# Side-chain swaps in a minibinder against a cupin type-2 domain-containing protein

Target, a cupin type-2 domain-containing protein: MSSSTSINADGVSEPFAAESVPLEAFSQGERFGSSFRHLSNFAGGDHVGVALEELAPGKESNPSHYHMLEEEHAYILEGALTLRLGARAYVMKAGDYVCFPAGQKVGHSLFNHTNEPCRYLIIGERDSNDVIVYPDSGRVSVRLTGEGYRKAATMDYWEGIDTTAAGTATPAAHPQE

Starting minibinder: MMRFRLTRAQELFNEVRRRLFERFRYERETEEGDREFRRLMEEAIELVKEDRADDLARLLRRV

Structure prediction before any mutation:
Amino acid sequence: MSSSTSINADGVSEPFAAESVPLEAFSQGERFGSSFRHLSNFAGGDHVGVALEELAPGKESNPSHYHMLEEEHAYILEGALTLRLGARAYVMKAGDYVCFPAGQKVGHSLFNHTNEPCRYLIIGERDSNDVIVYPDSGRVSVRLTGEGYRKAATMDYWEGIDTTAAGTATPAAHPQE
Amino acid sequence: MMRFRLTRAQELFNEVRRRLFERFRYERETEEGDREFRRLMEEAIELVKEDRADDLARLLRRV
């Protein structure tokens, strides 16, 4: 299979076998990695992402994280894995499902604790205004700017602003002013 | 999540597809209009297959 899309000459997205979609993989150190097929992208979808993902034994798919705007879902098709959800852990196996609602400030991550591959659908909204928080590292990613920041204590609006002097209508006159 | 990011070519392809439906909405009732729609759609399909984002951007400006 060599097609990069399921859209035909009439502009219509046709059904396809998942095996028609290119397999991609990523790896970061020994701890993280997965392989996946971008089903929704192949289909011309750009509001909701759907990928068929496989997580090898001993691997984690992502650092623990949560989204402020993008809702996420996982449905296990084959095998089993451990879902970390805050301080809790759950074993999920074929037929099990979880939703990570937007604004649920509890980090989630997937770890294949078994000795067999785990395959699942991973589904998520796409929202360019999203903010993603990674409790383990303290990273806050702002999707709109593409930048990541260290999470810090919150600040009041006026914190750090000198409010004790009245402004002037014009800059202080430095030349003859 | 990085897994759901579209490539620039995929974004432009989706835009071309939407623009083609809009531009040719009524012209597709004729054989000539429908043939032209399919020709442009096939061009876009080949370009996204080859990850040709700059060519898709050029196509988008033409449609």
């Amino acid at each position: 299979m060599s097609s990069s899309t399921s859209i035909n000459a009439d502009g219509v997205s046709e059904p396809f076998a998942a095996e028609s979609v290119p397999l991609e993989a990523f790896s970061q150190g020994e701890r993280f990695g997965s392989s996946f097929r971008h089903l929704s992208n192949f289909a011309g979808g750009d509001h909701v992402g759907v990928a068929l993902e496989e997580l090898a034994p001993g691997k984690e798919s992502n650092p623990s994280h949560y989204h402020m705007l993008e809702e996420e879902h996982a449905y296990i098709l084959e095998g089993a894995l451990t879902l970390r959800l805050g301080a809790r852990a759950y074993v999920m196996k074929a037929g099990d499902y979880v939703c990570f609602p937007a604004g649920q400030k509890v980090g989630h991550s997937l770890f294949n604790h078994t000795n067999e591959p785990c395959r699942y659908l991973i589904i998520g909204e796409r929202d360019s205004n999203d903010v993603i928080v990674y409790p383990d590292s303290g990273r806050v990613s702002v999707r709109l700017t593409g930048e990541g920041y260290r999470k810090a204590a919150t600040m009041d609006y006026w914190e750090g602003i000198d409010t004790t002097a009245a402004g002037t209508a014009t800059p202080a006159a430095h030349p003859q002013e | 999540m990085m897994r759901f990011r579209l490539t620039r070519a995929q974004e432009l392809f989706n835009e071309v597809r939407r623009r083609l439906f809009e531009r040719f909405r009524y012209e597709r009732e004729t054989e000539e209009g429908d043939r032209e729609f399919r020709r442009l759609m096939e061009e876009a399909i080949e370009l996204v297959k080859e990850d040709r984002a700059d060519d898709l951007a050029r196509l988008l400006r033409r449609v």

All structures and outcomes here were predicted by computation, and none was measured in an experiment.

## F21D

Should the binder carry F21D, the prediction went, its affinity would fall below that of the starting design, the first template. F21, in the binder's first helix, had rested against target G11. Aspartate made no lasting contact, and binder R17 lost its hydrogen bond to the G11 backbone. Glycine leaves the main chain exposed, and a broad ring probably covered it better than a short, charged group. The swap was dropped.

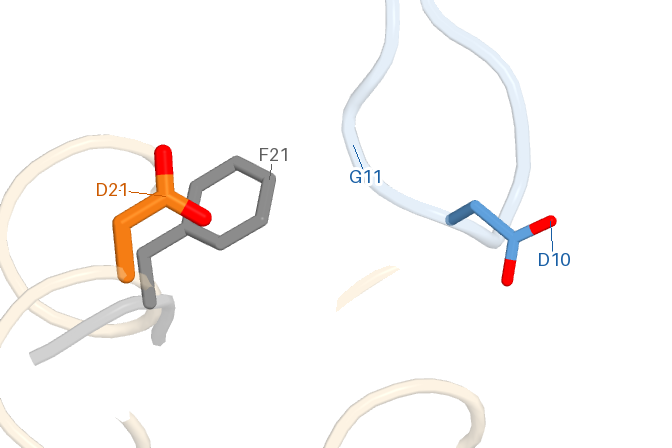
F21D beside target D10 and G11, with the old side chain in gray, the new one in orange and target residues in blue. Each close-up shows one of several predicted models, with close polar atoms joined by dashes; the text goes by what most predictions agree on, which may be fewer bonds.

## R5M and N14A

Set against the template, the R5M and N14A candidate showed inferior predicted binding and was discarded. Position 5, in the binder's N-terminal loop, kept its backbone hydrogen bond to target N41. In the first helix, N14 had lain against target G44 and hydrogen-bonded to D46, whereas alanine merely leaned on D46. The missing bond was a plausible cause, though neither swap was tried alone.

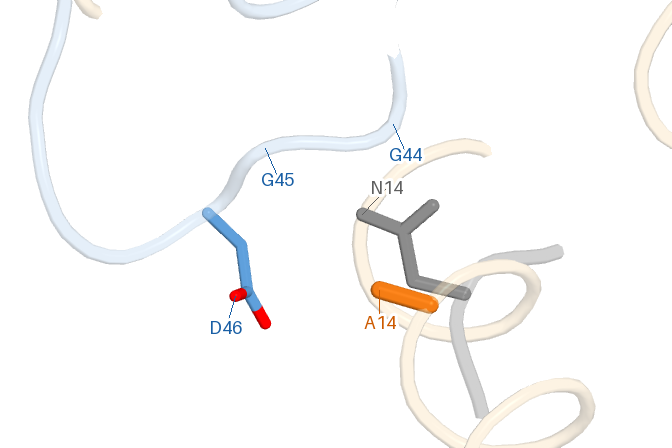
N14A with target G44, G45 and D46.

## R17M and V48S

With R17M and V48S introduced, predicted affinity fell sharply, and the template stayed. The candidate could not be placed reliably on the target. Binder R17 had lain along target I7 and hydrogen-bonded to the G11 backbone, a bond methionine's side chain cannot donate. V48, in the binder's second helix, had only grazed target S4 and T5. The blame could not be divided between the swaps.

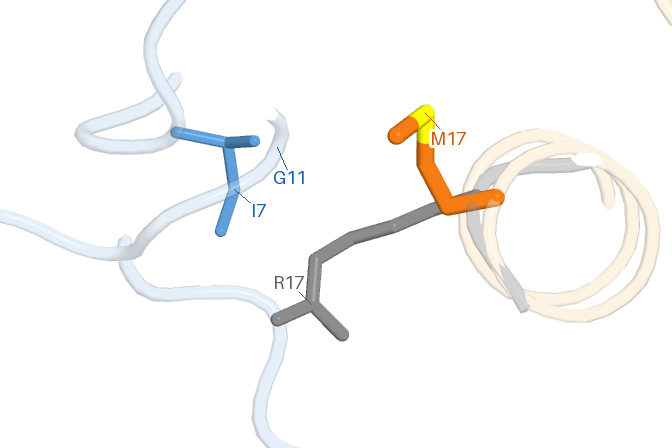
R17M laid onto the earlier design's pose, with target I7 and G11.

## R3T, R17I and E42F

Relative to the template, R3T, R17I and E42F made the modelled interaction far weaker, and all were rejected. No trustworthy binding pose emerged. R3 had tied the binder's loop to target F36, H38, S61 and N62 and formed a salt bridge with E53, for which threonine has neither the reach nor the charge. The candidate also gave up binder R17's hydrogen bonding and put a bulky ring where binder E42 had met target A9. Any of these could have contributed.

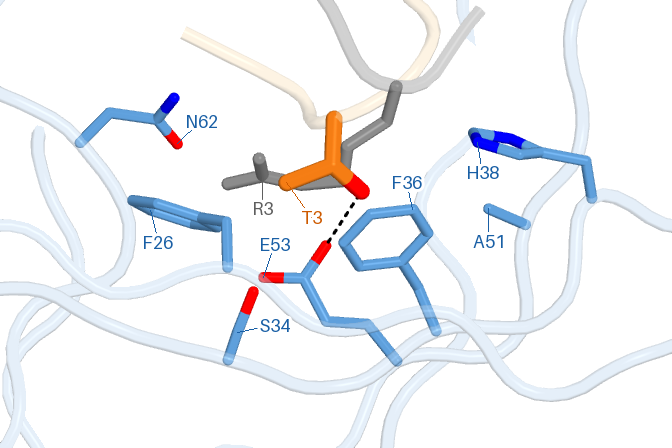
R3T among target F26, S34, F36, H38, A51, E53 and N62.

## E42P

The E42P mutant was expected to bind less avidly than the template and was not kept. Proline only brushed target A9, which glutamate had rested on. Binder R38 also left A9, and binder R28 lost its hydrogen bond to the target's D10 backbone. Proline lacks the amide hydrogen a helix needs, so it may have distorted the second helix and shifted its neighbours.

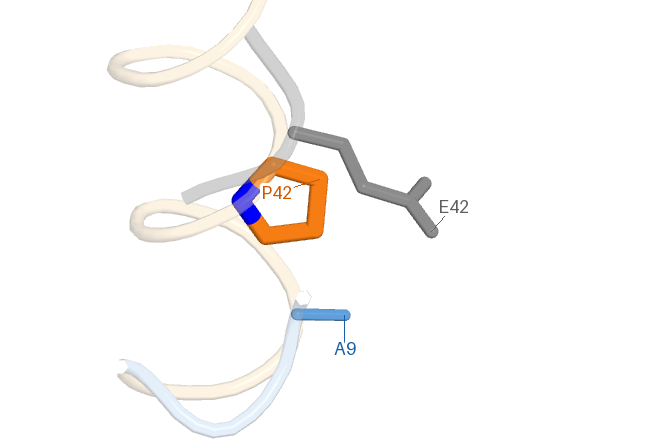
E42P beside target A9.

## M1N

Per the model, M1N probably boosted affinity, and this candidate became the template. At the tip of the binder's loop, methionine and asparagine alike made only glancing contact with target N62, so the contacts did not explain the gain.

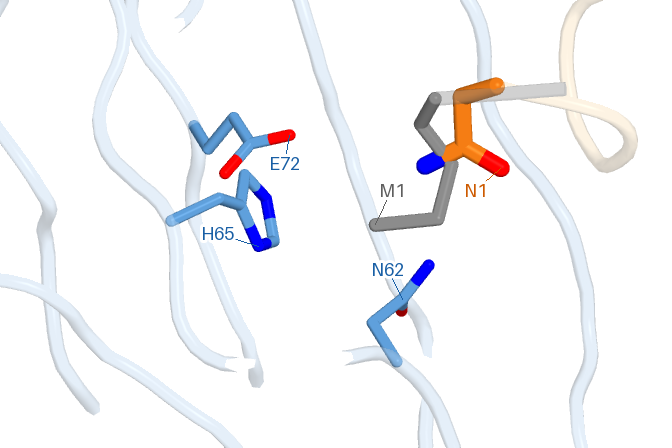
M1N near target N62, H65 and E72.

## M2R and V48L

Were the binder to carry M2R and V48L, its affinity was predicted to rise, and both swaps were carried forward. R2 kept methionine's contacts with target F26, F36 and H38 and added hydrogen bonds to S34 and the S61 backbone. Binder R3, meanwhile, gave up F36 and the S61 backbone. Arginine can lie against aromatic rings while its tip reaches polar groups, which seemed to suit this mixed surface. On the binder's second helix, the longer L48 settled onto target T5, which valine had scarcely reached. Either swap or both may have helped.

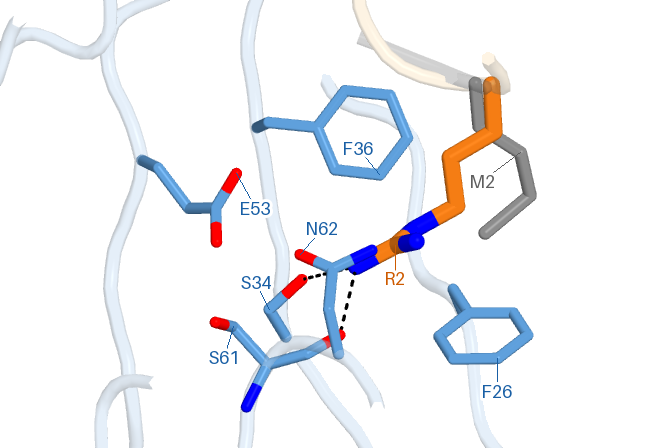
M2R among target F26, S34, F36, E53, S61 and N62.

## N1W, F13W and M41Y

Compared with the template, the N1W, F13W and M41Y candidate was far inferior in predicted binding and was abandoned. Its position on the target was uncertain. Binder N1 had only skimmed target R143, but binder F13 had sat against target I7, and binder M41 against I7, A9 and G11. Larger rings may have crowded the fit around I7, although no single swap could be faulted.

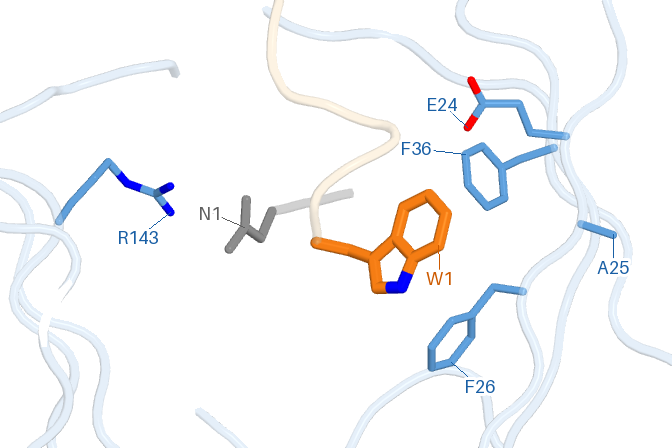
N1W laid onto the earlier design's pose, with target E24, A25, F26, F36 and R143.

## N14M and F21I

With N14M and F21I in place, computed affinity fell, so the template stood. Binder M14 spread across target N41, G44, G45 and D46 but could not make asparagine's hydrogen bond to D46. Binder I21 hardly reached target G11. Both losses echoed earlier candidates and suggested that broader nonpolar contact did not make up for the lost bond and ring.

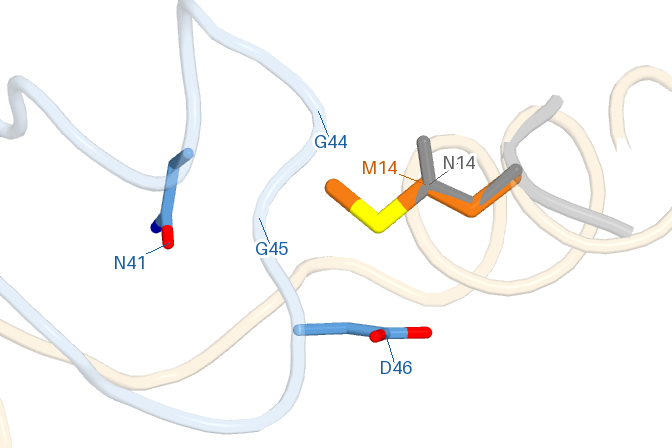
N14M with target N41, G44, G45 and D46.

## R38K

R38K made the predicted interaction neither appreciably stronger nor weaker, and the template was unchanged. From the binder's second helix, lysine preserved both the contact with target A9 and the salt bridge to D10. A long, positive side chain of either kind appeared sufficient.

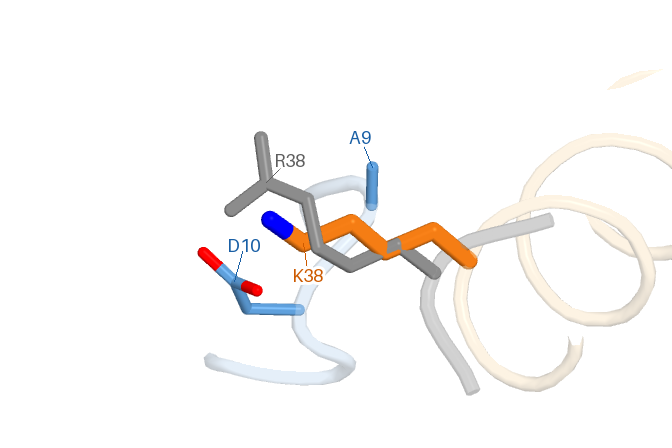
R38K beside target A9 and D10.

## F13Y

The F13Y mutant was expected to bind far less avidly than the template and was rejected. Tyrosine still lay against target I7, so the contacts did not account for so large a drop. Its added hydroxyl may have been costly to bury in a snug, nonpolar spot, a reading consistent with the earlier candidate containing F13W.

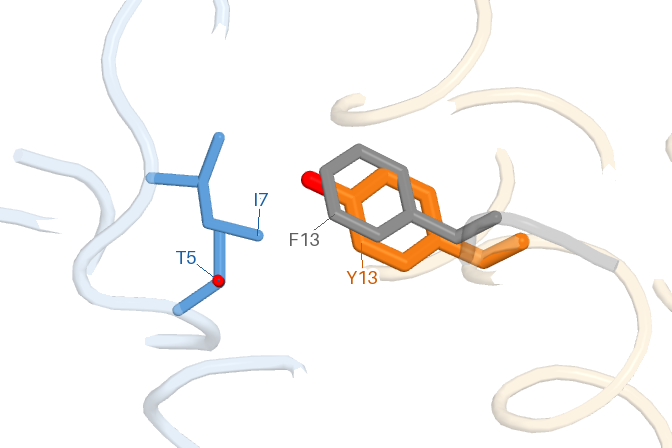
F13Y near target T5 and I7.

## R18K and L48V

According to the model, R18K and L48V probably lowered affinity, and neither was kept. K18, in the binder's first helix, retained the salt bridge to target D46, but binder N14 lost its hydrogen bond to that residue. Returning to valine at binder position 48 reduced the contact with target T5 to a light touch. This fitted a preference for leucine without isolating it.

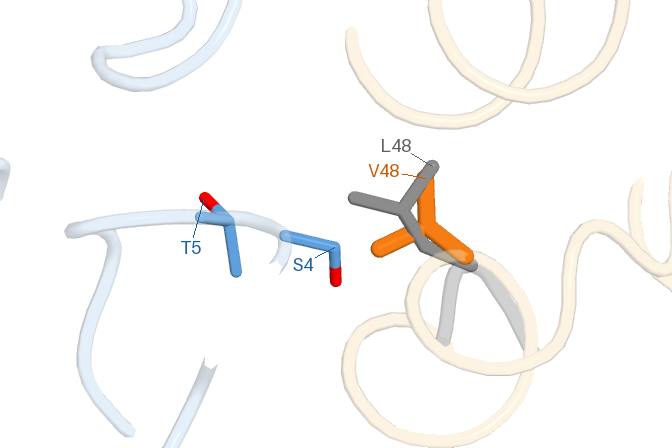
L48V beside target S4 and T5.

## F37L

If the binder carried F37L, its affinity was forecast to fall, and the template was retained. F37, in the second helix, had covered target D10 and G11, while leucine only grazed A9 and D10. A broad, flat ring probably matched this stretch of target loop better than a smaller, branched side chain.

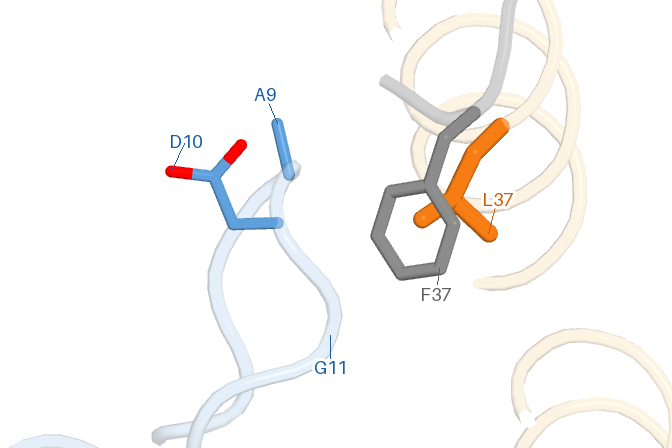
F37L with target A9, D10 and G11.

## Y26V, R38K and K49D

Set against the template, the Y26V, R38K and K49D candidate showed superior predicted binding and took its place. Binder position 26 had no persistent target contact before or after, and K38 kept the salt bridge to target D10. Binder K49 had only skirted target S2, S3 and S4, but D49 hydrogen-bonded to S2 and S4, including the S4 backbone. Binder L48 also gained contact with S4, while binder R2 lost target F36.

A carboxylate readily accepts bonds from serine hydroxyls and backbone amides, and R38K alone had changed little. K49D was therefore the likeliest contributor, though an effect of Y26V could not be excluded.

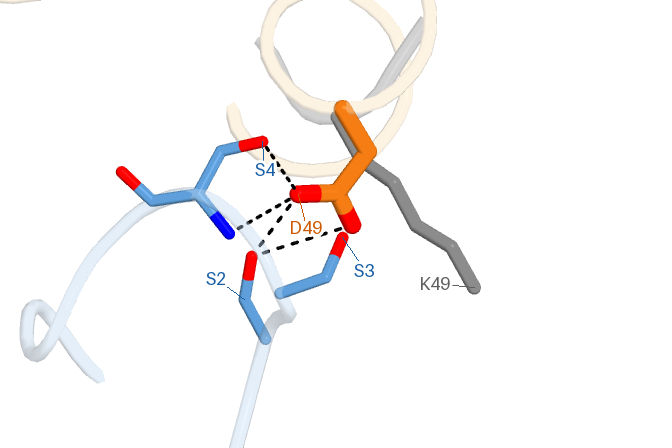
K49D with target S2, S3 and S4.

## F4E

Once F4E was introduced, predicted affinity fell, and the swap was dropped. F4, in the binder's loop, had nestled against the target strands bearing G49, V50, A51, I122, I123 and G124. Glutamate kept the backbone hydrogen bond to target R126 but lost that packing and sat near the like charges of target E70 and E72. Binder R2 also lost target F26 and S61. Lost nonpolar contact and charge repulsion probably both mattered.

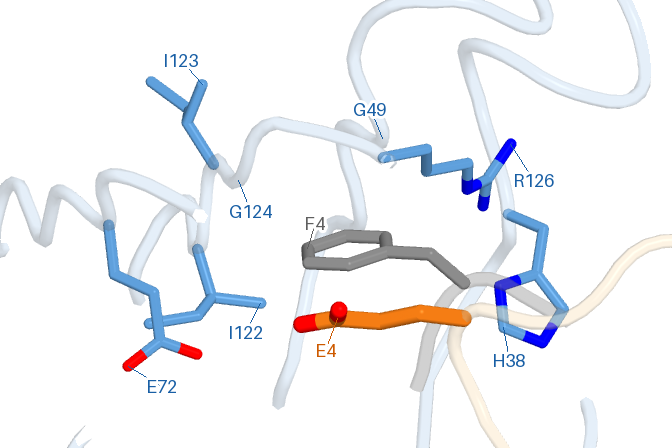
F4E among target H38, G49, E72, I122, I123, G124 and R126.

## F37R and K38A

Relative to the template, F37R and K38A made the computed interaction weaker, and both were discarded. Binder R37 hydrogen-bonded to the target's D10 backbone but no longer covered D10 and G11. Binder A38 could not form a salt bridge, and binder R28 lost its own salt bridge and hydrogen bond to D10. The new bond apparently did not repay these losses.

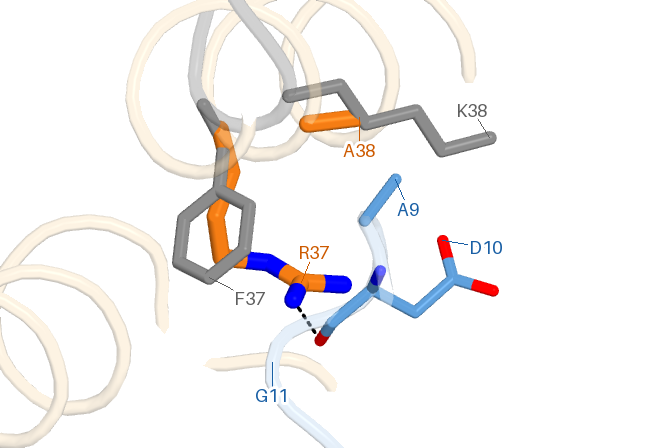
F37R and K38A with target A9, D10 and G11.

## R2Q, R18L and R28A

The R2Q, R18L and R28A mutant was expected to bind far less avidly than the template and was not adopted. None of the new residues held a lasting target contact. Binder R2's hold on target F26 and S61 disappeared, as did the salt bridges from binder R18 to target D46 and from binder R28 to target D10. Binder R3 also left target I122, and binder N14 lost its bond to D46. Loosening several sites at once probably explained the size of the drop.

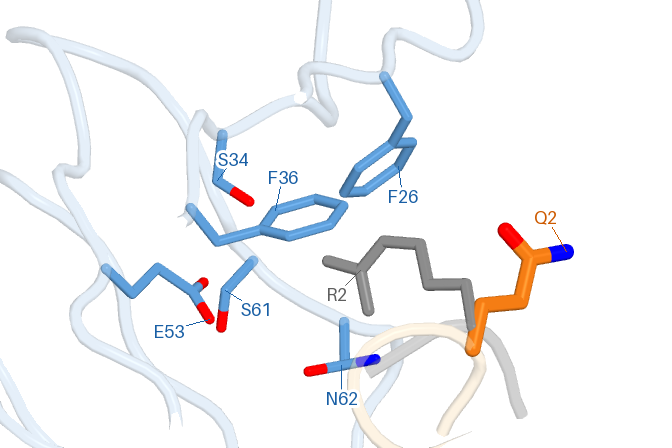
R2Q among target F26, S34, F36, E53, S61 and N62.

## The resulting design and the target's preferences

The best design carried M1N, M2R, Y26V, R38K, V48L and K49D. Its predicted binding was far better than the starting design's, and its interface was modelled with confidence.

Final sequence: NRRFRLTRAQELFNEVRRRLFERFRVERETEEGDREFKRLMEEAIELLDEDRADDLARLLRRV

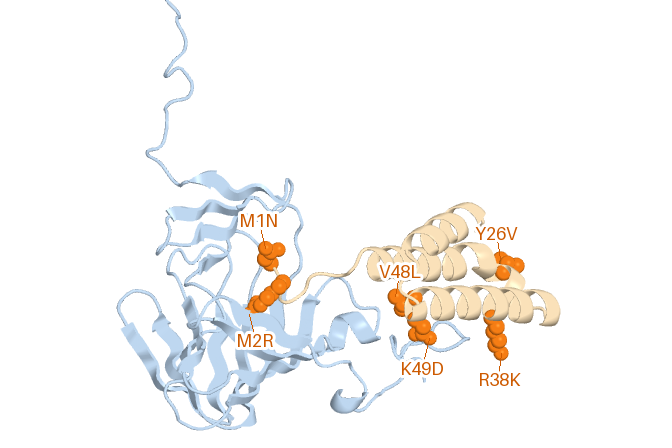
The whole final complex, with the target in pale blue, the binder in pale orange and side chains that differ from the start as orange spheres.

In the binder's loop, the predictions favored phenylalanine at position 4 against the target's nonpolar strands, arginine at 3 paired with target E53, and arginine at 2 between target F26 and S61. Asparagine was preferred to methionine at 1, for no evident reason.

Along the target's N-terminal loop, they favored binder F13, F21 and F37 over I7, D10 and G11, with R17 and M41 alongside. The best design met target D10 with binder R28 and a positive residue at 38, where lysine and arginine served alike. It met target D46 with binder N14 and R18, and the target's S2 to T5 stretch with binder L48 and D49. Many of these preferences rested on combined swaps and were correspondingly tentative.

The predictions argued against an acid at binder position 4 or 21, tyrosine at 13, leucine at 37 and proline at 42. They also disfavored stripping away the polar partners of target D10 and D46.